# Substitutions in a minibinder against an RNA 2',3'-cyclic phosphodiesterase

The target is the RNA 2',3'-cyclic phosphodiesterase of Candidatus Pacearchaeota.

Target sequence: MNTTRTFICIDFPSEIIKEITRVQGLIKRKKFTGKLTKPENLHLTLKFLGNINEEVLKKVQTQLSKIKFPQLECRLVQTGTFNYKLRPRIAWIKILGLNKLQKQIDTTIDSFPQEKRFMSHLTIARIKYTKTPKELINHISQIKTKPLKFQINEFKIKSSELKSPTPIYKTLETYQSTPPTKPKQK

Starting binder sequence: MTPEEQLKEFLKENEGKELSESAFAAFAEKIEDPELKEVLVYSAQSANGEVTEEELVEEFKEIIKLANE

Folding the sequences together gives this model.
Amino acid sequence: MNTTRTFICIDFPSEIIKEITRVQGLIKRKKFTGKLTKPENLHLTLKFLGNINEEVLKKVQTQLSKIKFPQLECRLVQTGTFNYKLRPRIAWIKILGLNKLQKQIDTTIDSFPQEKRFMSHLTIARIKYTKTPKELINHISQIKTKPLKFQINEFKIKSSELKSPTPIYKTLETYQSTPPTKPKQK
Amino acid sequence: MTPEEQLKEFLKENEGKELSESAFAAFAEKIEDPELKEVLVYSAQSANGEVTEEELVEEFKEIIKLANE
């Protein structure tokens, strides 16, 4: 009966969260008004489902359970901003390795529109105001991430509950990658 | 129709409803200016439940005001 904000996402290994947090610390070296994304909210959304009821959720979960995907090799690449009229609004880190899975999810749950503009960019800060917008944009774009590769073996469907002062995330289900064929050890 | 008028109409049409990030993103996809569309779509999609509906409305208003400058 009630609807819940629901989305499909990837969580990151702890060493990747540590690196993202380090990058966020470097962003803060330049002053701005805004928020750094909290560690518990550092997840990459592959598809938003919006406010859906339990019947729709169960249908989506059934469809997702049929997805087969391999273990994914991912990496952090560059940082940047989304801007409007040269004013930064969002700082992000680009992540490679997830586009095929996102498309697979997108096409599988056919009761929802496909994402026209999926960008594998993790939001790490929201920027409301800065006295020096050009300097902040350049600062963020010049941050070097460590060239960390990591494995993603699962994706999740989560809900968020709007409880003040911050929402609570709940993992509704986790979907594992297909086990790899075991190579002969040498 | 200007983006400001589009936003006012969107909010009026949905008065009394609880709006998700997806609803704001769908509205933003209707914006003709590609730069404005992109930042509004991404702003809605990156909210991740950290931003209340009221805060997202205010953010959309602020960004759209920049379109008038």

No binder described here has been made or tested; all structures and binding effects are predictions.

## Trial 1: L19I

Variant L19I is predicted to preserve the affinity of the parent sequence, meaning the best design so far, and is not adopted. In a binder loop, L19 forms a backbone hydrogen bond to target R5, whereas isoleucine makes no lasting contact. That bond appears dispensable.

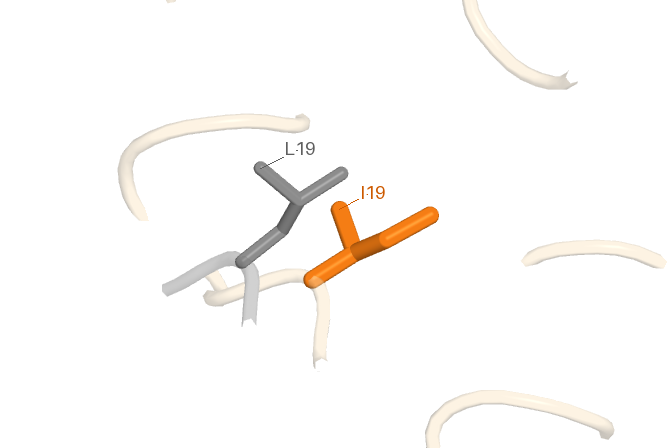
L19I, with the old side chain in gray and the new in orange; target residues, blue in close-ups, are too distant to appear here. Throughout, dashed lines are the polar contacts of just the one model drawn; the discussion ignores those that don't recur across predictions.

## Trial 2: Y42M

For Y42M, the model expects binding to hold, so the parent sequence stays. In binder helix 3, Y42 lies against target F82, I90 and H121 and hydrogen-bonds to the H121 backbone. Methionine keeps only the F82 contact, suggesting that the aromatic ring is not essential.

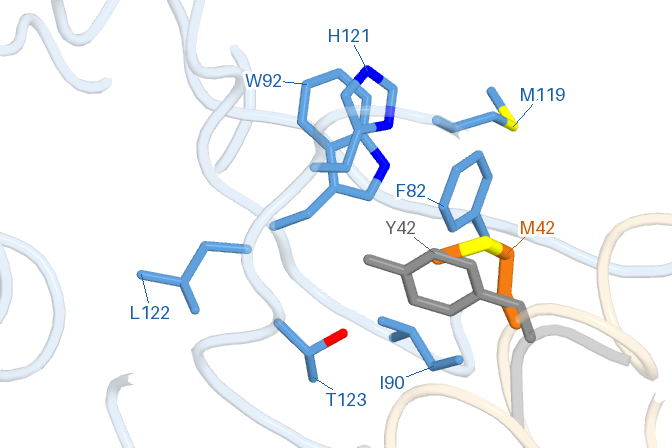
Y42M with target residues including F82, I90 and H121.

## Trial 3: E35I

With E35I included, the binder is predicted to underperform the parent sequence, and the substitution is dropped. Both side chains rest against target Y84 from binder helix 3, but only glutamate hydrogen-bonds to the target's K85 backbone. Losing this polar link may explain the decline, although contacts also shift elsewhere.

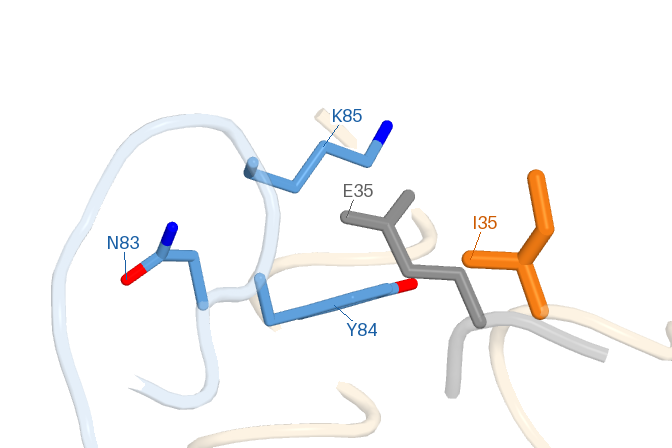
E35I with target N83, Y84 and K85.

## Trial 4: E62Q

Consider E62Q. It leaves predicted binding about the same and is not kept. In binder helix 4, E62 forms a salt bridge with target K128, while neutral glutamine only grazes K128 and R89. This charge pair seems to contribute little.

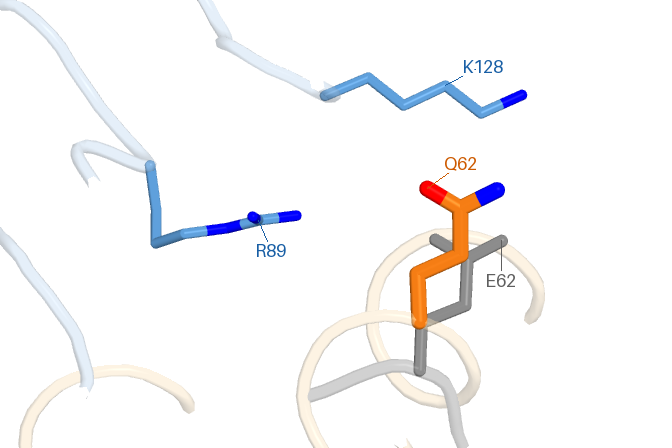
E62Q with target R89 and K128.

## Trial 5: L36F

The substitution L36F ranks below the parent sequence in predicted binding and is set aside. Leucine and phenylalanine both contact target Y84 from binder helix 3. Elsewhere, binder E21 loses its salt bridge to target R5, and binder E29 and V41 lose packing against target R117. The larger ring may nudge the binder out of position.

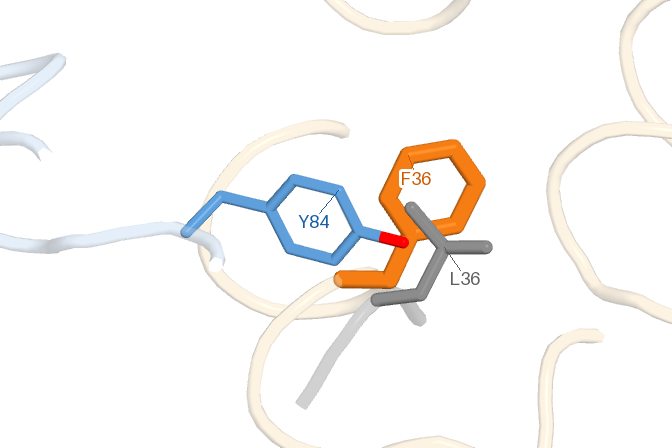
L36F with target Y84.

## Trial 6: G49L

Variant G49L is predicted to be affinity-preserving and is not adopted. This binder loop glycine only brushes target P167 and Y169, whereas leucine settles against target F7 and Y169. Hydrogen bonds from binder Q45 to target E115 and from binder N48 to target T45 disappear, perhaps offsetting the new hydrophobic contact.

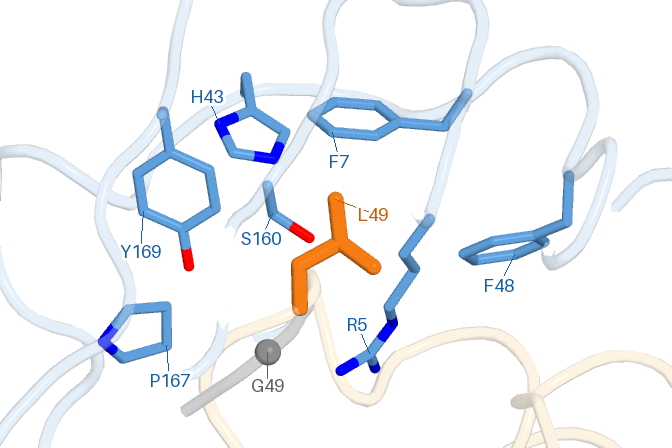
G49L with target residues including F7, P167 and Y169.

## Trial 7: S20T

For S20T, the model expects binding to stay level, and the parent sequence stands. Serine and threonine both sit against target G50 from a binder loop, so the extra methyl group appears to add little.

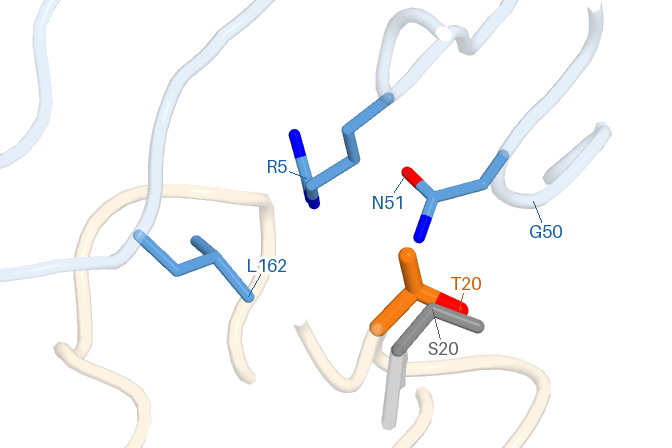
S20T with target R5, G50, N51 and L162.

## Trial 8: Y42Q/Q45Y

With Y42Q/Q45Y included, the binder is expected to outbind the parent sequence, and both substitutions are carried forward. In binder helix 3, Q42 keeps the contact with target F82 but gives up those with I90 and H121. Binder Y45, like the glutamine before it, contacts target F48 and hydrogen-bonds to target E115. Binder E38 also gains a salt bridge to target R117.

An aromatic ring plausibly suits F48 better than an amide does, but neither substitution is tried alone, so the credit belongs to the pair.

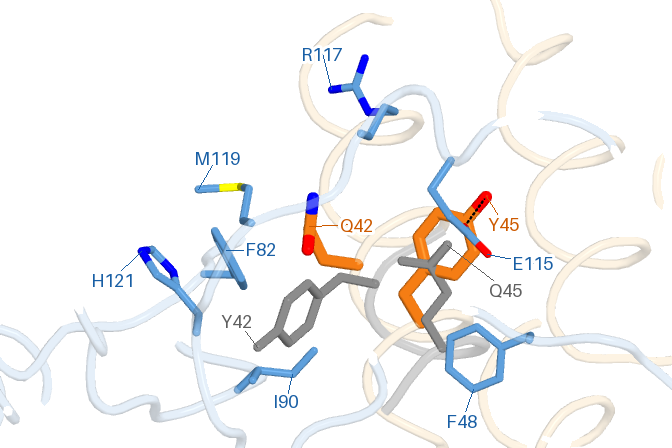
Y42Q/Q45Y with target residues including F48, F82 and E115.

## Trial 9: L36V/A67T

Consider L36V/A67T. It hurts predicted binding severely and is discarded. In the parent sequence, L36 in helix 3 and A67 in helix 4 both meet target Y84, and the A67 backbone hydrogen-bonds to target K85. The variant cannot be placed reliably on the target, so its contacts are unknown. Both new residues are β-branched and less favorable in helices, which might disturb the surface facing Y84, but their effects cannot be separated.

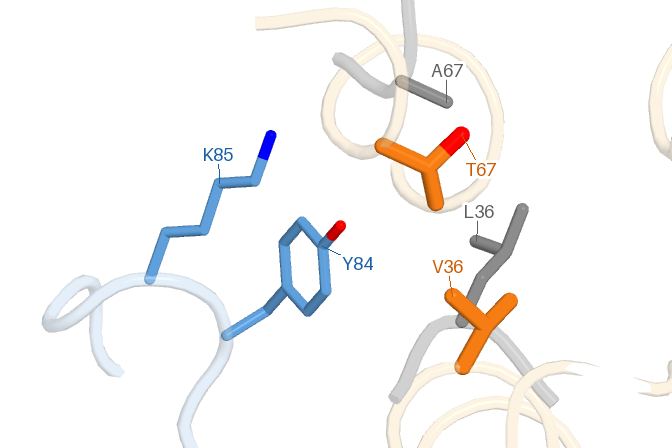
L36V/A67T with target Y84 and K85.

## Trial 10: L36F

The substitution L36F, now on the Y42Q/Q45Y background, ranks below the parent sequence in predicted binding and is dropped. Phenylalanine still meets target Y84, but binder E35 loses its hydrogen bond to the target's K85 backbone, and binder E69 its salt bridge to target R87. A decline on both backgrounds suggests that leucine is the better fit.

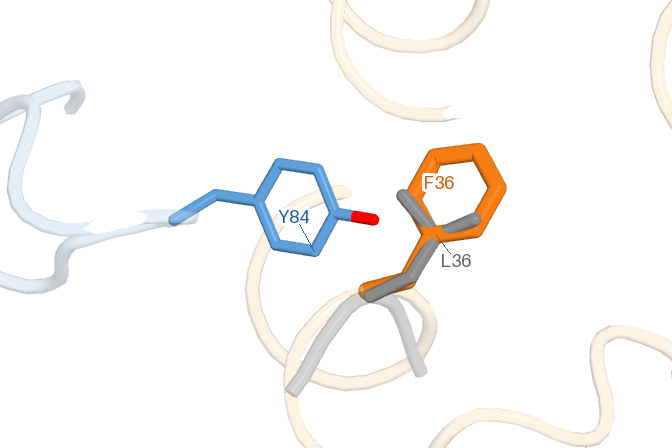
L36F with target Y84.

## Trial 11: Q42D/Y45M

Variant Q42D/Y45M is predicted to lower affinity sharply and is not kept. In binder helix 3, D42 still contacts target F82 and M45 still contacts target F48, but the hydrogen bond from position 45 to target E115 is lost, as is the salt bridge from binder E38 to target R117. A charged aspartate may be costly beside nonpolar F82, and methionine may cover F48 less well than a ring. Either or both could be responsible.

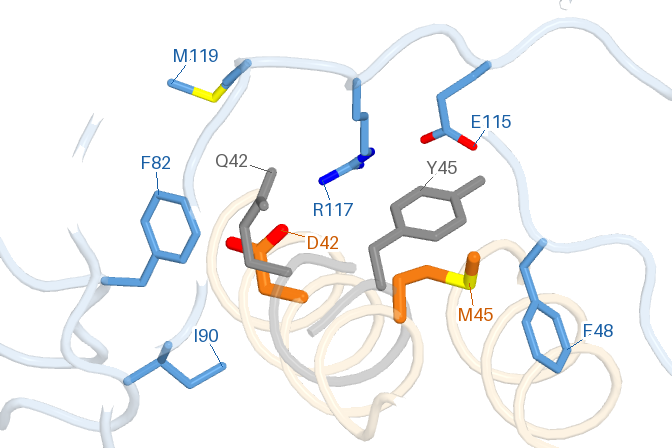
Q42D/Y45M with target residues including F48, F82 and E115.

## Trial 12: K30T

For K30T, the model expects little change in binding, and the parent sequence stays. Neither residue makes a persistent target contact from this site in binder helix 2, which is consistent with the neutral result.

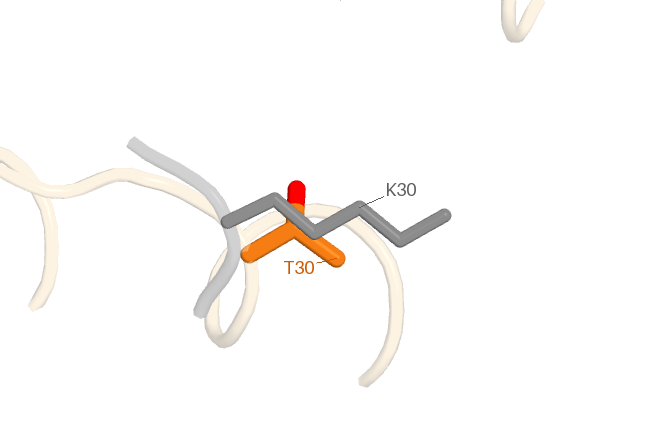
K30T, with no target residue near enough to be drawn.

## Trial 13: S43R

With S43R included, the binder is predicted to fall behind the parent sequence, so serine is retained. In binder helix 3, S43 hydrogen-bonds to target R126 through both backbone and side chain. Arginine bonds instead to the backbone of target R89 and I127, and brings its positive charge up against R126. Repulsion and the lost bonds probably outweigh the new ones.

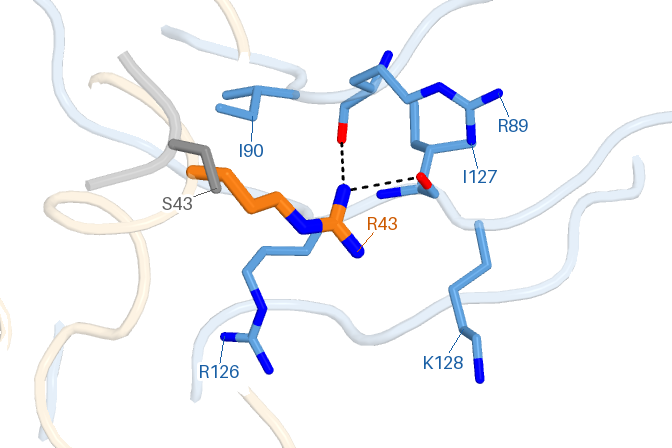
S43R with target residues including R89, R126 and I127.

## Trial 14: S22V

Consider S22V. It helps predicted binding and joins the parent sequence. In binder helix 2, serine scarcely reaches target F48, whereas valine fits against both F48 and G50. Covering this nonpolar patch is the likely benefit. The gain comes even though binder Y45 loses its hydrogen bond to target E115, suggesting that this bond is not essential.

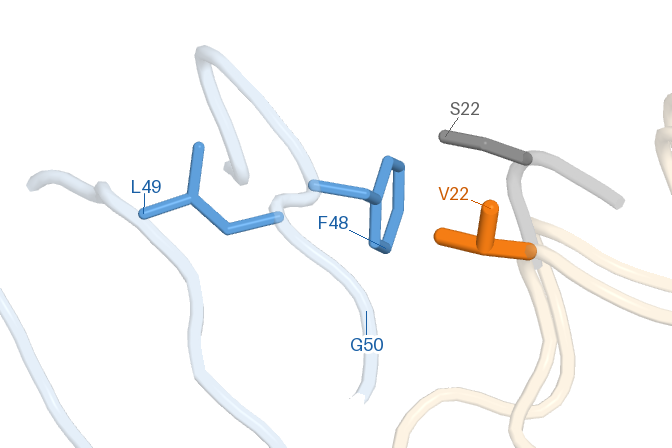
S22V with target F48, L49 and G50.

## Trial 15: E21K

The substitution E21K ranks below the parent sequence in predicted binding and is set aside. In binder helix 2, E21 lies against target R5 and F48 and forms a salt bridge with R5. Lysine keeps the F48 contact but puts a like charge beside R5, and binder V22 loses contact with target G50. A new salt bridge from binder E18 to R5 apparently fails to compensate.

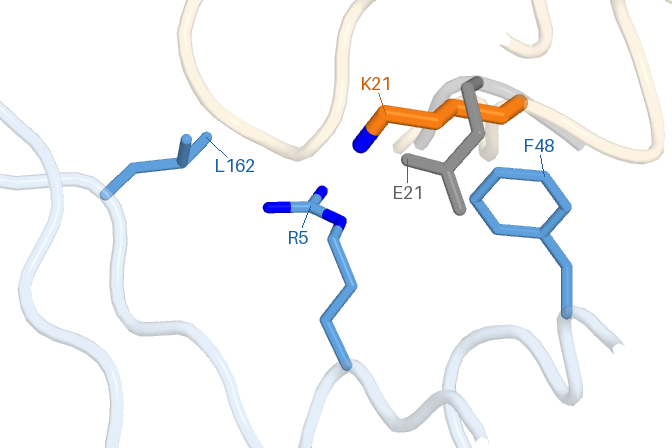
E21K with target R5, F48 and L162.

## Trial 16: Y45F/S46D

Variant Y45F/S46D is predicted to preserve affinity and is not adopted. In binder helix 3, F45 contacts target F48 as tyrosine does. Binder D46 keeps serine's contact with target I90 and its backbone hydrogen bond to target R126, but trades the side-chain bond to R126 for bonds to target H121 and T123. The tyrosine hydroxyl seems dispensable and an alternative polar residue acceptable at 46, though opposing effects could be cancelling.

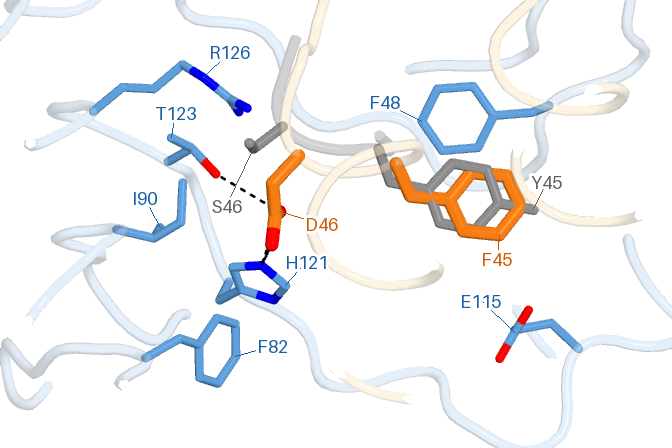
Y45F/S46D with target residues including F48, H121, T123 and R126.

## Trial 17: S46V/L66V

For S46V/L66V, the model expects binding to fall, and the pair is dropped. In binder helix 3, V46 touches target I90, T123 and R126 but loses serine's hydrogen bonds to R126; binder S43 loses its side-chain bond to R126 as well. In helix 4, V66 keeps leucine's contacts with target Y84, K85 and R87 and adds packing against K85. The lost hydrogen bonds are the more evident explanation, but a cost from L66V cannot be excluded.

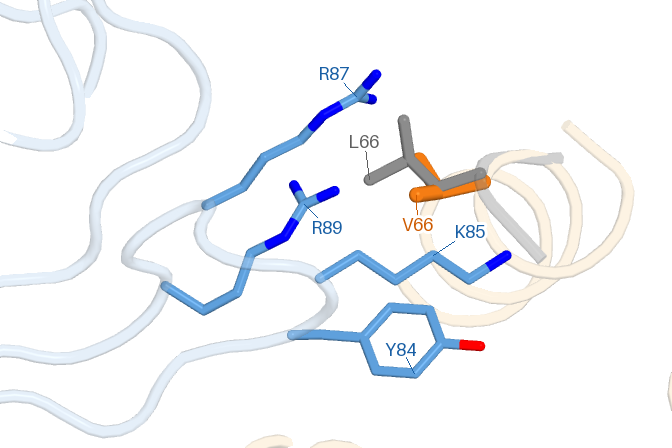
L66V with target Y84, K85, R87 and R89.

## Trial 18: E38F

With E38F included, the binder is expected to outbind the parent sequence, and the substitution is kept. In binder helix 3, glutamate forms a salt bridge with target R117, whereas phenylalanine nestles against target F82 and M119. Burying these hydrophobic side chains appears to be worth more than the charge pair.

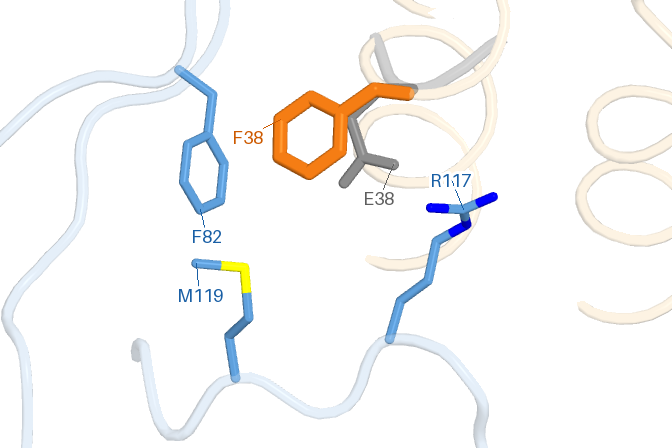
E38F with target F82, R117 and M119.

## The final design

The best design carries S22V/E38F/Y42Q/Q45Y. Its predicted binding ranks far above that of the starting binder, and its interface is modelled with confidence.

Final binder sequence: MTPEEQLKEFLKENEGKELSEVAFAAFAEKIEDPELKFVLVQSAYSANGEVTEEELVEEFKEIIKLANE

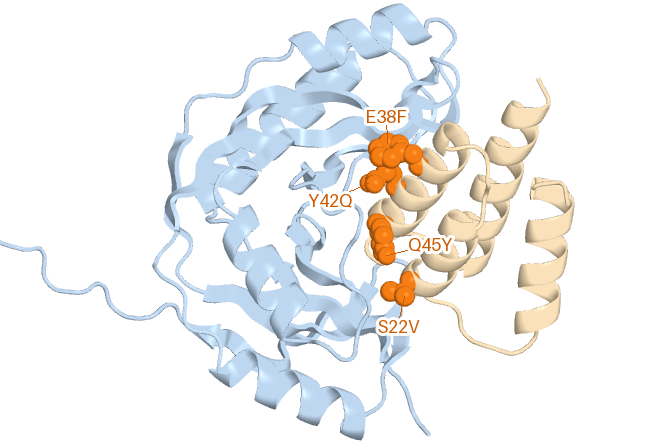
The whole final complex, with the target in pale blue, the binder in pale orange and the side chains that differ from the start as orange spheres.

## What the target wants from a binder

The predictions favor hydrophobic cover for two strand surfaces of the target. Around target F48 and G50, they favor a compact nonpolar residue, valine, at binder position 22, and are consistent with an aromatic ring at 45. Around target F82 and M119, they favor phenylalanine at binder position 38. Position 42 accepts uncharged side chains as different as tyrosine, methionine and glutamine, whereas aspartate there, combined with methionine at 45, fares very poorly.

Target Y84 and K85 are met by binder E35, L36, L66 and A67, and every variant altering these positions lowers predicted binding. The models favor keeping a hydrogen-bonding glutamate at 35 and leucine rather than a bulkier ring at 36. The evidence for L66 and A67 is less direct, because they change only in paired substitutions.

The target's arginines call for acidic or small polar partners: glutamate at binder position 21 for target R5, and serine at 43 and a small hydrogen-bonding residue at 46 for target R126. The predictions argue against positive charge at 21 or 43. Not every polar contact matters equally, however. The salt bridge from binder E62 can go with little predicted effect, and the one from binder E38 is better exchanged for hydrophobic packing.